Researcher: A phenylalanine sits in a strand at the heart of this site, on a DUF370 domain-containing protein from an unclassified Ruminococcus. The binder is a nanobody, numbered sequentially along its chain.

Target: MYLHIGSDHIVMTKDIVGIFNIERTSVSEDTKNYLRSAAARGHEVSCTDDIPRSFIVTFDKINLDEKVHISRISPSTIEKRINNR

Starting nanobody: QVQLVESGGGLVQPGGSLRLSCAASGSIYGLFNMGWYRQAPGKQRELVAHILFGGLTNYADSVKGRFTISRDNAKNTVYLQMNSLKPEDTAVYYCNENSAGRFGDFRLLGEGYDSWGQGTQVTVSS

The predicted pose of the binder on its target:
């Protein structure tokens, strides 16, 4: 099954590993370091030109492909969309 | 499924060195915690060292300055370099990968897991 994570961006629910909750005042240095590393590795996918609220981590076990999707959709909204399936 | 295979154990004299390796298959995330635990005969399993997402490391007080944990994400392998070994380091060393709970700002949304290797024996004696 798929999940919409912004405009034209979708991910397979089975590939979702988890979500970084990135509210501007609470982002830890460990989170920043991981996200910078993912960007440097070319694994980021921007799903918004607005202020991001979540970073969704996916892993495609077939291709061994990690992606970090930058979304304006809140973590709680994404969790509800996953859980209401 | 995640499988963890330890190697590099053996018999060594006090003051010697060993390098343990733990190769993980079925899991390719630098995101989850990986670490080493040990259990000596008649004792509880204790944390030796772990490496968290983002590369942060943490050590038991008894091994600080002597042991170094590192990770090669390309090989999905974690290492434990053990220097200045003492008889009290004698134990079975186990590799662990743990995906449970939150990691700072990260929330796991898939099923969690807590995977253990079969262990590798380290013996430090004259």
């Amino acid at each position: 099954m798929y999940l919409h994570i912004g405009s034209d961006h979708i991910v397979m629910t089975k590939d979702i590993v988890g979500i970084f909750n990135i509210e501007r005042t609470s982002v830890s240095e460990d989170t920043k370091n991981y996200l910078r590393s993912a960007a440097a590795r070319g694994h980021e996918v921007s799903c918004t030109d607005d202020i991001p609220r979540s970073f969704i981590v996916t892993f495609d076990k077939i291709n061994l492909d990690e992606k970090v999707h930058i979304s304006r959709i809140s973590p709680s909204t994404i969790e509800k969309r996953i859980n209401n399936r | 499924q995640v499988q963890l295979v330890e190697s590099g154990g053996g018999l060594v004299q006090p003051g010697g060195s060993l390098r343990l390796s733990c190769a993980a298959s079925g899991s390719i995330y630098g995101l989850f915690n990986m670490g080493w635990y040990r259990q000596a005969p008649g004792k509880q399993r204790e944390l030796v060292a772990h490496i968290l997402f983002g590369g942060l490391t943490n050590y038991a007080d008894s091994v600080k300055g002597r042991f170094t944990i590192s990770r090669d994400n390309a090989k999905n392998t974690v290492y434990l370099q053990m220097n200045s070994l003492k008889p009290e380091d004698t134990a079975v060393y186990y590799c662990n990968e743990n995906s449970a709970g939150r990691f700072g700002d990260f929330r796991l949304l898939g099923e969690g897991y807590d995977s253990w290797g079969q262990g590798t024996q380290v013996t430090v004696s004259s």

How do they meet?

Modeller: Every structure here is predicted, and the binding verdicts are computed from those structures, not measured. That phenylalanine is target Phe20. The binder's CDR3 runs alongside its strand, with Asp105, Arg107 and Leu109 making backbone hydrogen bonds to target Asn21, Ile19 and Val17. CDR1 and CDR2 add mostly hydrophobic contacts. Each mutant is compared with the parent sequence, meaning the best design so far.

Researcher: What happens with Tyr29Phe/Phe106Leu/Leu109Lys, in CDR1 and CDR3?

Modeller: Predicted affinity decreases, and the mutant cannot be placed reliably. In the parent, Tyr29 has no lasting contact, Phe106 covers target Val17 through Phe20 plus Val57, and Leu109 lies against target Gly18, Ile19 and Glu79. A smaller side chain and a new charge may both suit this largely nonpolar surface poorly.

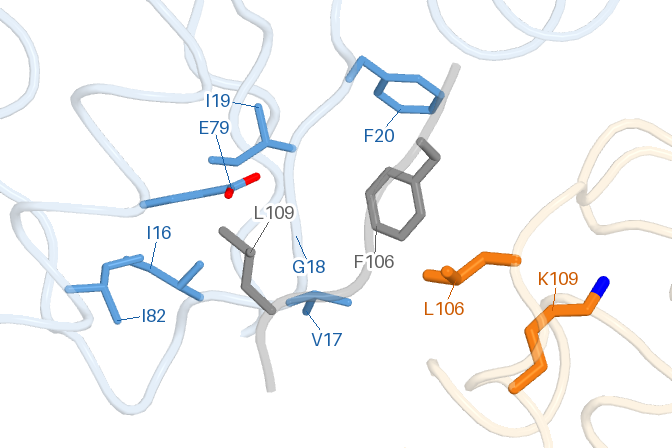
Phe106Leu/Leu109Lys overlaid on the parent's pose near target Val17 through Phe20, with old side chains gray, new ones orange and target residues blue. Only one of the repeated predictions is pictured each time, with dashes for its possible hydrogen bonds; the text follows the consensus of the predictions, so the two can differ.

Researcher: And Phe53Arg/Arg107Ile, in CDR2 and CDR3?

Modeller: This is computed to be favorable and becomes the parent sequence. Position 53 leaves target Phe20 and Asp30 for Phe59. Ile107 gives up the salt bridge to target Glu79 but keeps the backbone bond to Ile19 and rests against Pro75 and Glu79. Branched side chains favor strands, which may help. The binder also shifts, bringing Leu52 onto target Val57 and costing Asp105 its hydrogen bonds to target Ser28 and Thr31, so neither substitution can take sole credit.

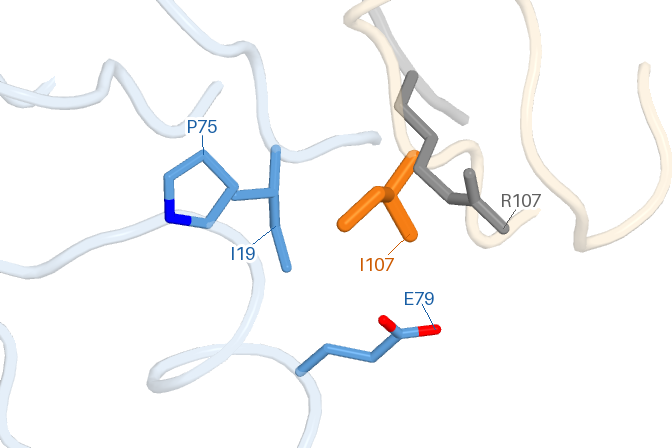
Arg107Ile beside target Ile19, Pro75 and Glu79.

Researcher: What about Gly54Leu/Asp105Gly/Ile107Tyr?

Modeller: Predicted affinity decreases. In CDR2, Leu54 touches target Glu66 but lacks glycine's backbone hydrogen bond to it. Gly105 loses its backbone bond to target Asn21. Tyr107 trades contact with target Pro75 for a hydrogen bond to Asn83, which seemingly does not offset those losses.

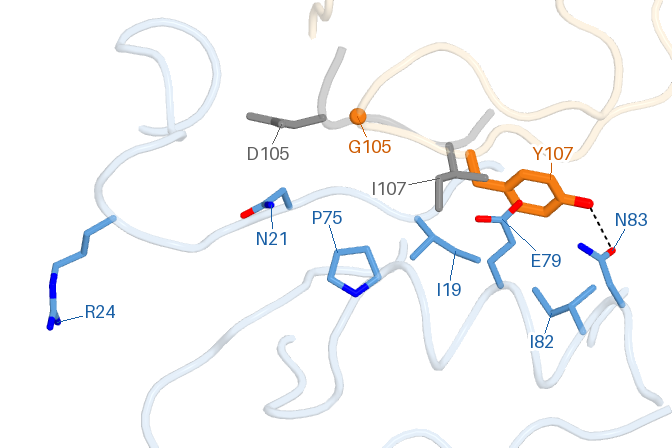
Ile107Tyr/Asp105Gly near target Ile19, Asn21, Glu79 and Asn83.

Researcher: How does Gly30Asn/Asp105Asn/Leu109Ile fare?

Modeller: Predicted affinity increases, and all three substitutions carry forward. Asn30, in CDR1, goes from no steady contact to grazing target Lys61. Asn105 keeps the backbone bond to target Asn21, meets Phe20 and hydrogen-bonds to Arg24. Ile109 stays paired with target Val17 and in contact with Ile19. A neutral amide beside an aromatic ring and another branched strand residue are both plausible contributors.

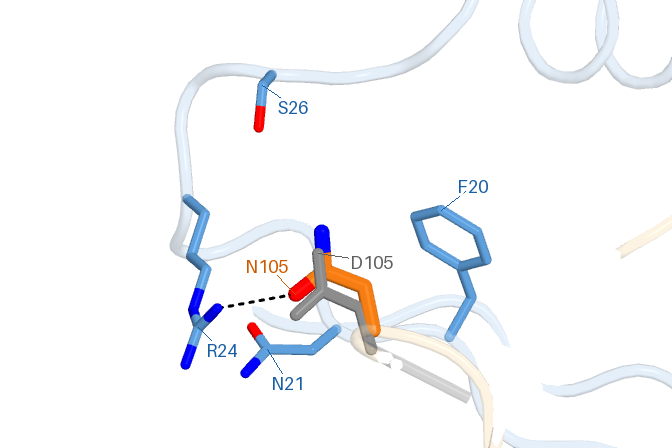
Asp105Asn with target Phe20, Asn21 and Arg24.

Researcher: What does Asn30Asp/Leu52Tyr/Ile107Gly do?

Modeller: It is computed to be strongly unfavorable, with no dependable binding mode. Tyrosine may be too bulky where CDR2's Leu52 meets target Val57. Glycine removes the side chain lying against target Glu79 and could loosen the paired strand. Asn30 has only a glancing contact to lose.

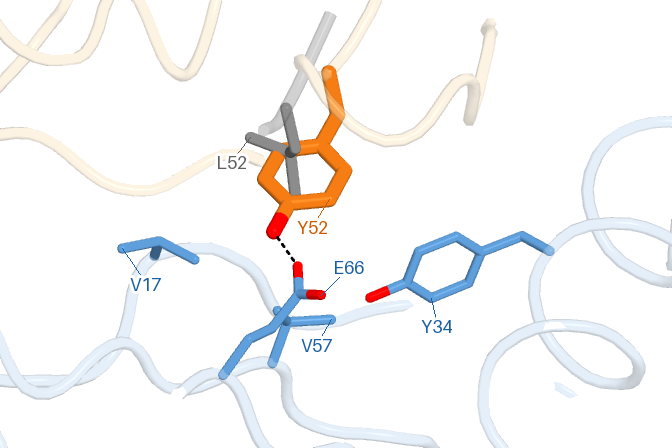
Leu52Tyr near target Val17, Tyr34, Val57 and Glu66.

Researcher: And Leu56Gly/Phe106Trp/Ile109Tyr?

Modeller: Predicted affinity decreases sharply, and the binder repositions. Leu56, in CDR2, nestles among target Thr31, Tyr34 and Phe55, whereas glycine only brushes Tyr34. Trp106 adds contact with target Val57, and Tyr109 with Ile16 and Ile82. The larger rings may disturb the fit, or simply fail to compensate for the missing leucine.

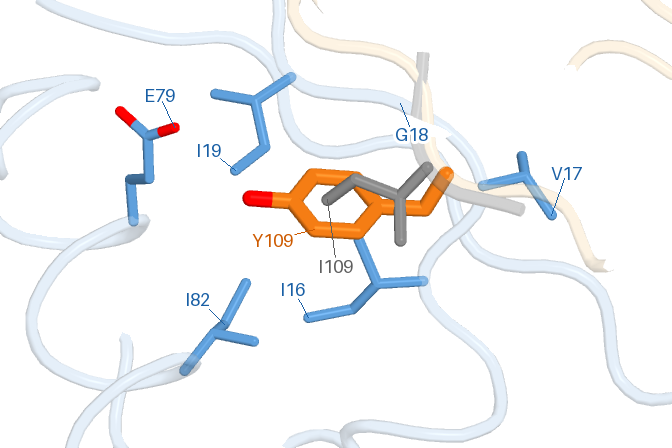
Ile109Tyr beside target Ile16, Val17, Ile19 and Ile82.

Researcher: What about Phe32Gly/Gly54Glu, in CDR1 and CDR2?

Modeller: This pair is computed to be very unfavorable, and its placement is uncertain. Gly32 removes the ring that covers target Val17 and Phe59. Glu54 puts a negative charge where the parent's backbone bonds to target Glu66, so repulsion is another possible cause.

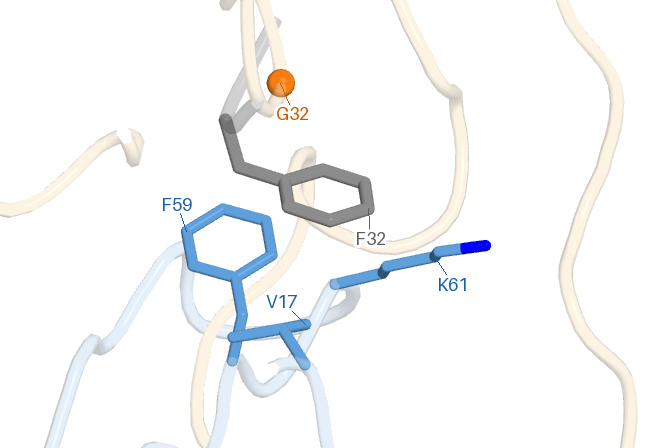
Phe32Gly superimposed on the parent's pose near target Val17, Phe59 and Lys61.

Researcher: How does Asn98Pro/Gly110Arg, both in CDR3, turn out?

Modeller: It is computed to be favorable and becomes the parent sequence. Neither old residue has a steady target contact. Arg110 now hydrogen-bonds to the backbone of target Lys14 and pairs backbone to backbone with Val17, despite the like charge of Lys61 nearby. That extends the strand pairing, a plausible source of the gain. Pro98 stays off the target but could help by stiffening the loop.

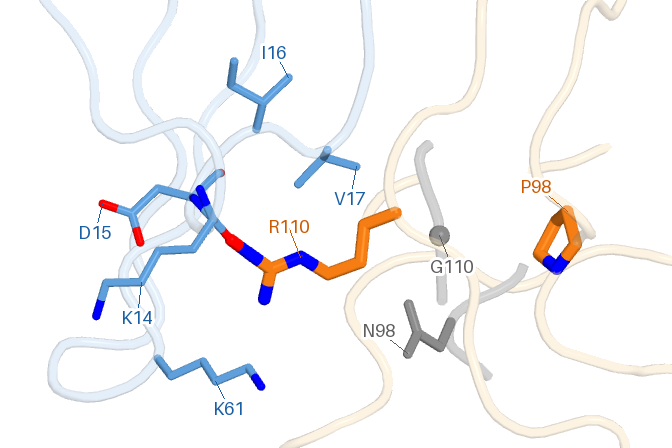
Gly110Arg/Asn98Pro with target Lys14, Val17 and Lys61.

Researcher: And Phe32Tyr/Asn58Glu?

Modeller: Predicted affinity is essentially unchanged, so the parent stays. Tyr32 lacks phenylalanine's steady contacts with target Val17 and Phe59, while position 58, in CDR2, skims target Phe20 either way. New contacts from Leu56 to target Phe20 and Leu108 to target Val17 may compensate.

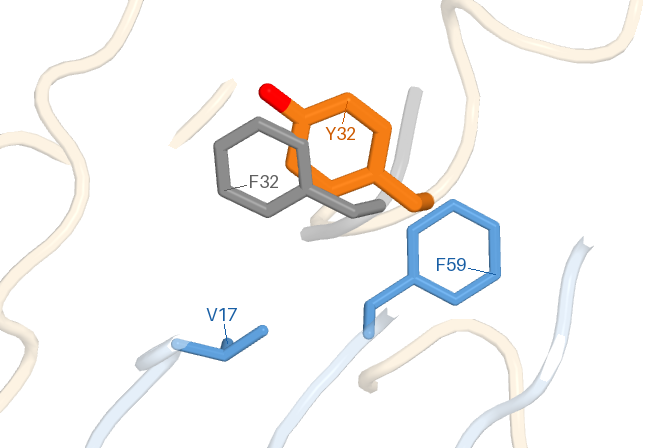
Phe32Tyr near target Val17 and Phe59.

Researcher: What happens with Leu56Arg/Ile107Pro?

Modeller: Predicted affinity decreases greatly, and no convincing complex emerges. Proline has no backbone amide hydrogen, so it probably disrupts the pairing of position 107 with target Ile19. Arg56 also brings a charge to leucine's place among target Thr31, Tyr34 and Phe55.

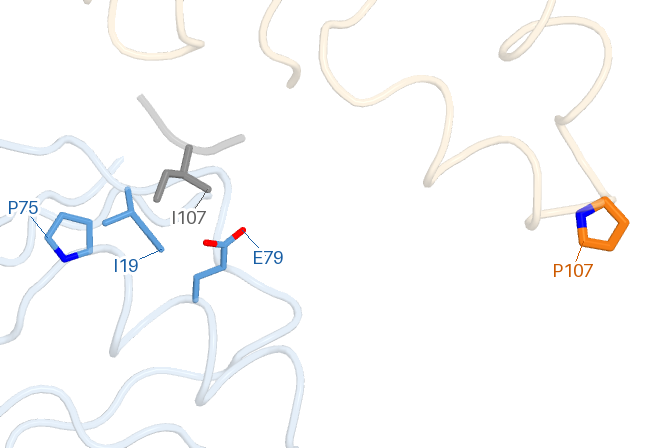
Ile107Pro overlaid on the parent's pose beside target Ile19, Pro75 and Glu79.

Researcher: What about Ile109Thr/Arg110Lys?

Modeller: The mutant is computed to be unfavorable. Thr109 keeps isoleucine's contacts and adds hydrogen bonds to the backbone of target Ile16 and Val17, though it offers less nonpolar surface. Lys110 still reaches target Lys14 but loses the backbone pairing with Val17. Either shortfall could outweigh the new bonds.

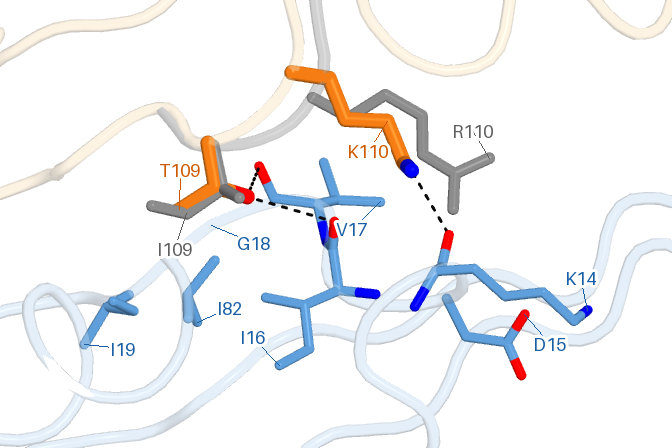
Ile109Thr/Arg110Lys along target Lys14 through Ile19, with Ile82.

Researcher: And Gly54Leu/Asn105Gly/Arg110Glu?

Modeller: There is a large decrease in predicted affinity. Glu110 forms a salt bridge with target Lys61 but gives up the bonds to Lys14 and Val17. Leu54 again loses the backbone bond to target Glu66, and Gly105 loses contact with target Phe20 and Thr25. Matching the nearby charge does not rescue this combination.

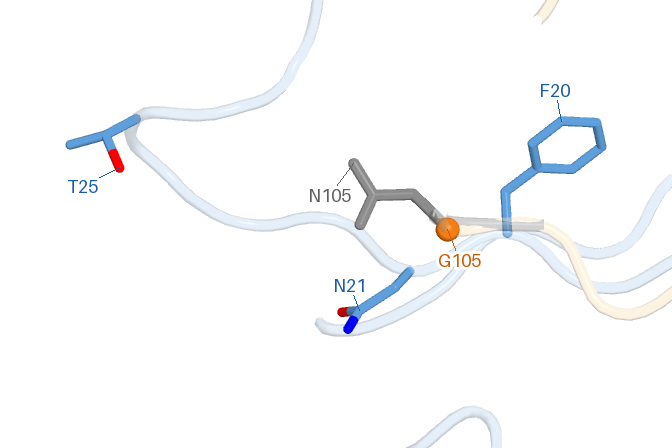
Asn105Gly beside target Phe20, Asn21 and Thr25.

Researcher: How does Asn30Phe/Arg53Leu/Leu56Tyr fare?

Modeller: It is computed to be unfavorable. Phe30 finds no lasting partner. Leu53 exchanges arginine's contact with target Phe59 and backbone bond to Glu66 for contacts with Phe20, Tyr34 and Val57, while Tyr56 only grazes target Ser28 and Thr31. The binder shifts and Leu52 and Gly54 lose contacts too, suggesting that CDR2 sits less well overall.

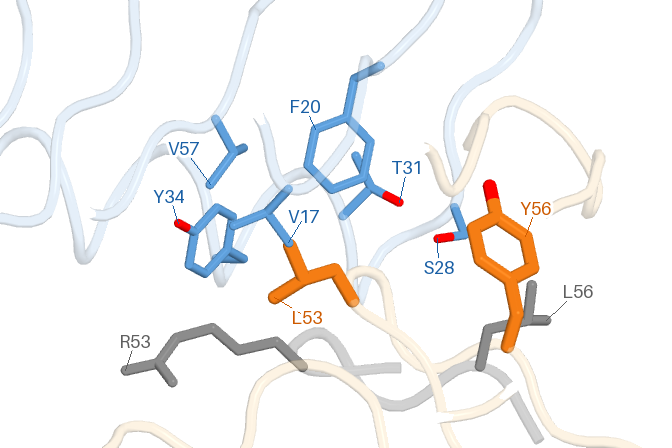
Arg53Leu/Leu56Tyr near target Phe20, Thr31, Tyr34 and Val57, with the parent overlaid on the mutant's pose.

Researcher: What does Asn105Gly/Ile107Arg do?

Modeller: Predicted affinity decreases steeply. Arg107 restores the salt bridge to target Glu79, and both positions keep their backbone bonds. Gly105, however, again loses target Phe20 and Thr25. That loss or a floppier strand may be responsible, although the contacts do not fully explain so large a drop.

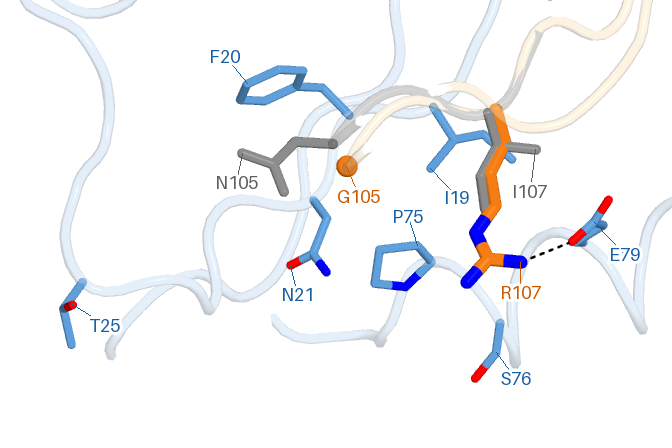
Ile107Arg/Asn105Gly near target Phe20, Thr25, Pro75 and Glu79.

Researcher: And Leu52Arg/Gly54His/Ile109Asn?

Modeller: The combination is computed to be highly unfavorable, leaving the binder without a trustworthy position. Polar residues replace Leu52, which touches target Val17, Val57 and Glu66, and Ile109, which touches target Ile16, Gly18, Ile19 and Ile82. Both sites probably lose hydrophobic burial, and His54 may crowd target Glu66.

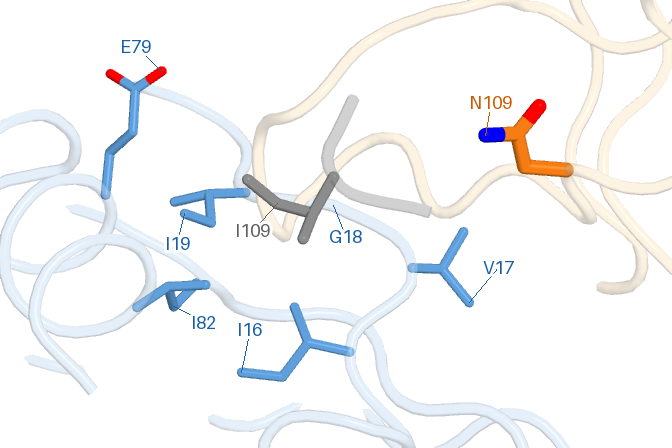
Ile109Asn superimposed on the parent's pose near target Ile16, Gly18, Ile19 and Ile82.

Researcher: What about Gly54Ala/Leu56Gly/Arg110Lys?

Modeller: Predicted affinity decreases markedly. Ala54 lacks the backbone bond to target Glu66, Gly56 leaves the patch around target Tyr34 empty, and Leu52 loses target Val17 and Val57. Lys110 keeps the pairing with target Val17 this time but loses the bond to Lys14. Much of CDR2's grip appears to be gone.

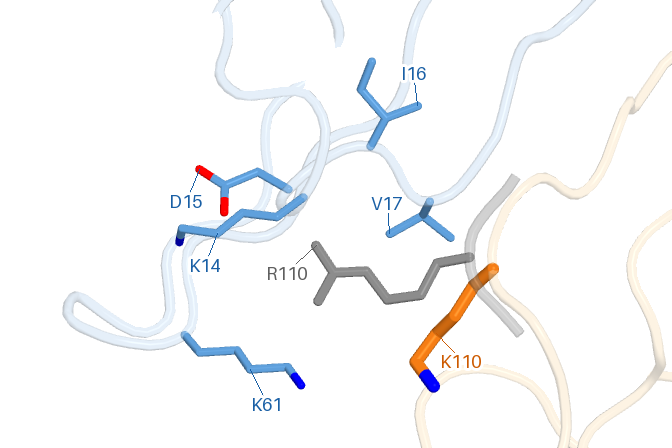
Arg110Lys with target Lys14, Val17 and Lys61.

Researcher: How does Leu56Phe/Asn58Arg/Asn105Leu turn out?

Modeller: It is computed to be strongly unfavorable, and the prediction settles on no reliable arrangement. Phe56 may not fit leucine's space by target Thr31, Tyr34 and Phe55. Arg58 adds bulk and charge near target Phe20, and Leu105 removes a polar group beside target Thr25. The culprit is unclear.

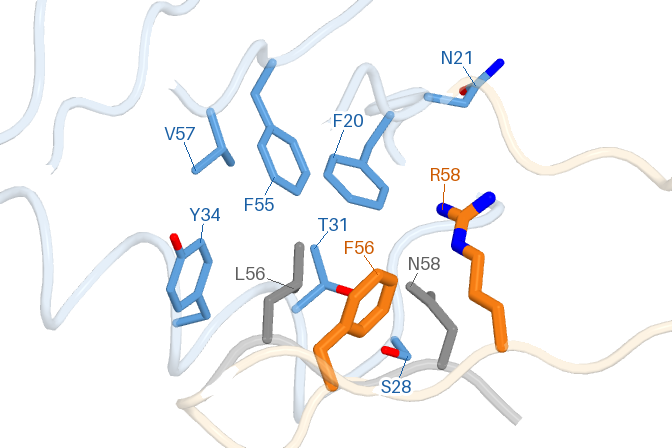
Leu56Phe/Asn58Arg near target Phe20, Thr31, Tyr34 and Phe55.

Researcher: And Asn105Asp/Ile109Leu/Arg110Gly?

Modeller: Predicted affinity decreases substantially with these reversions to starting residues. Asp105 keeps its contacts and adds a hydrogen bond to target Thr25. Leu109 stays paired with target Val17 but no longer reaches Ile82. Gly110 loses the bonds to target Lys14 and Val17, which fits a role for arginine as an anchor without isolating it.

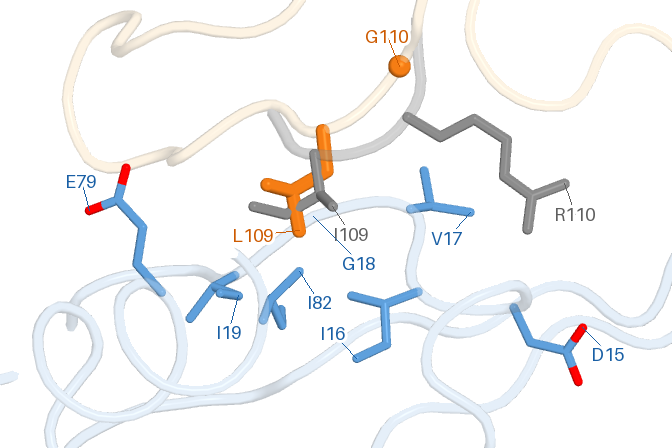
Ile109Leu/Arg110Gly near target Ile16, Val17, Ile19 and Ile82.

Researcher: What happens with Gly54Thr/Asn58Leu?

Modeller: This is computed to be very unfavorable. Thr54 touches target Tyr34 and hydrogen-bonds to Glu66, but glycine's backbone bond is gone. Leu58 loses a faint contact with target Phe20. Leu52 also lets go of target Val17 and Val57, and Leu56 of Thr31, suggesting that a side chain at 54 displaces its neighbors.

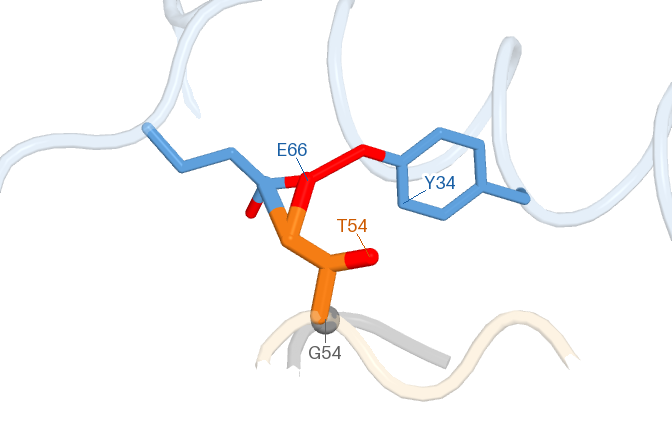
Gly54Thr beside target Tyr34 and Glu66.

Researcher: Which design is best overall?

Modeller: The one carrying Gly30Asn/Phe53Arg/Asn98Pro/Asp105Asn/Arg107Ile/Leu109Ile/Gly110Arg. Its predicted affinity is far above that of the start, though confidence in the modelled interface is only moderate.

Final nanobody: QVQLVESGGGLVQPGGSLRLSCAASGSIYNLFNMGWYRQAPGKQRELVAHILRGGLTNYADSVKGRFTISRDNAKNTVYLQMNSLKPEDTAVYYCNEPSAGRFGNFILIREGYDSWGQGTQVTVSS

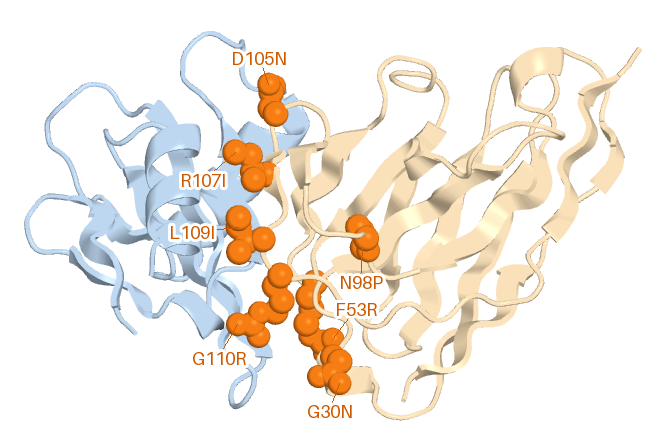
The whole final complex, with the target pale blue, the binder pale orange and side chains that differ from the start as orange spheres.

Researcher: So what does this target want from a binder?

Modeller: The predictions favor a CDR3 that pairs backbone to backbone with target Val17, Ile19 and Asn21. Along it, they favor a neutral amide at binder position 105, phenylalanine at 106 over target Gly18 through Phe20, and branched hydrophobic residues at 107 and 109, toward target Pro75 and Ile82 respectively. Arginine at 110 reaches the backbone of target Lys14, while Arg102 supplies a salt bridge to target Glu79.

In CDR2, they favor leucine at 52 against target Val17 and Val57, and leucine at 56 among target Thr31, Tyr34 and Phe55. Between these, Arg53 rests on target Phe59 and joins Gly54 in offering backbone hydrogen bonds to target Glu66. Binder position 32 accepts either aromatic residue tried.

The predictions argue against any side chain tried at 54, glycine or proline at 105 to 107, polar residues at 52 or 109, and replacing Leu56. They also discourage trading backbone pairing or snug contacts for a salt bridge. Because every mutant combines substitutions, each of these preferences remains an inference.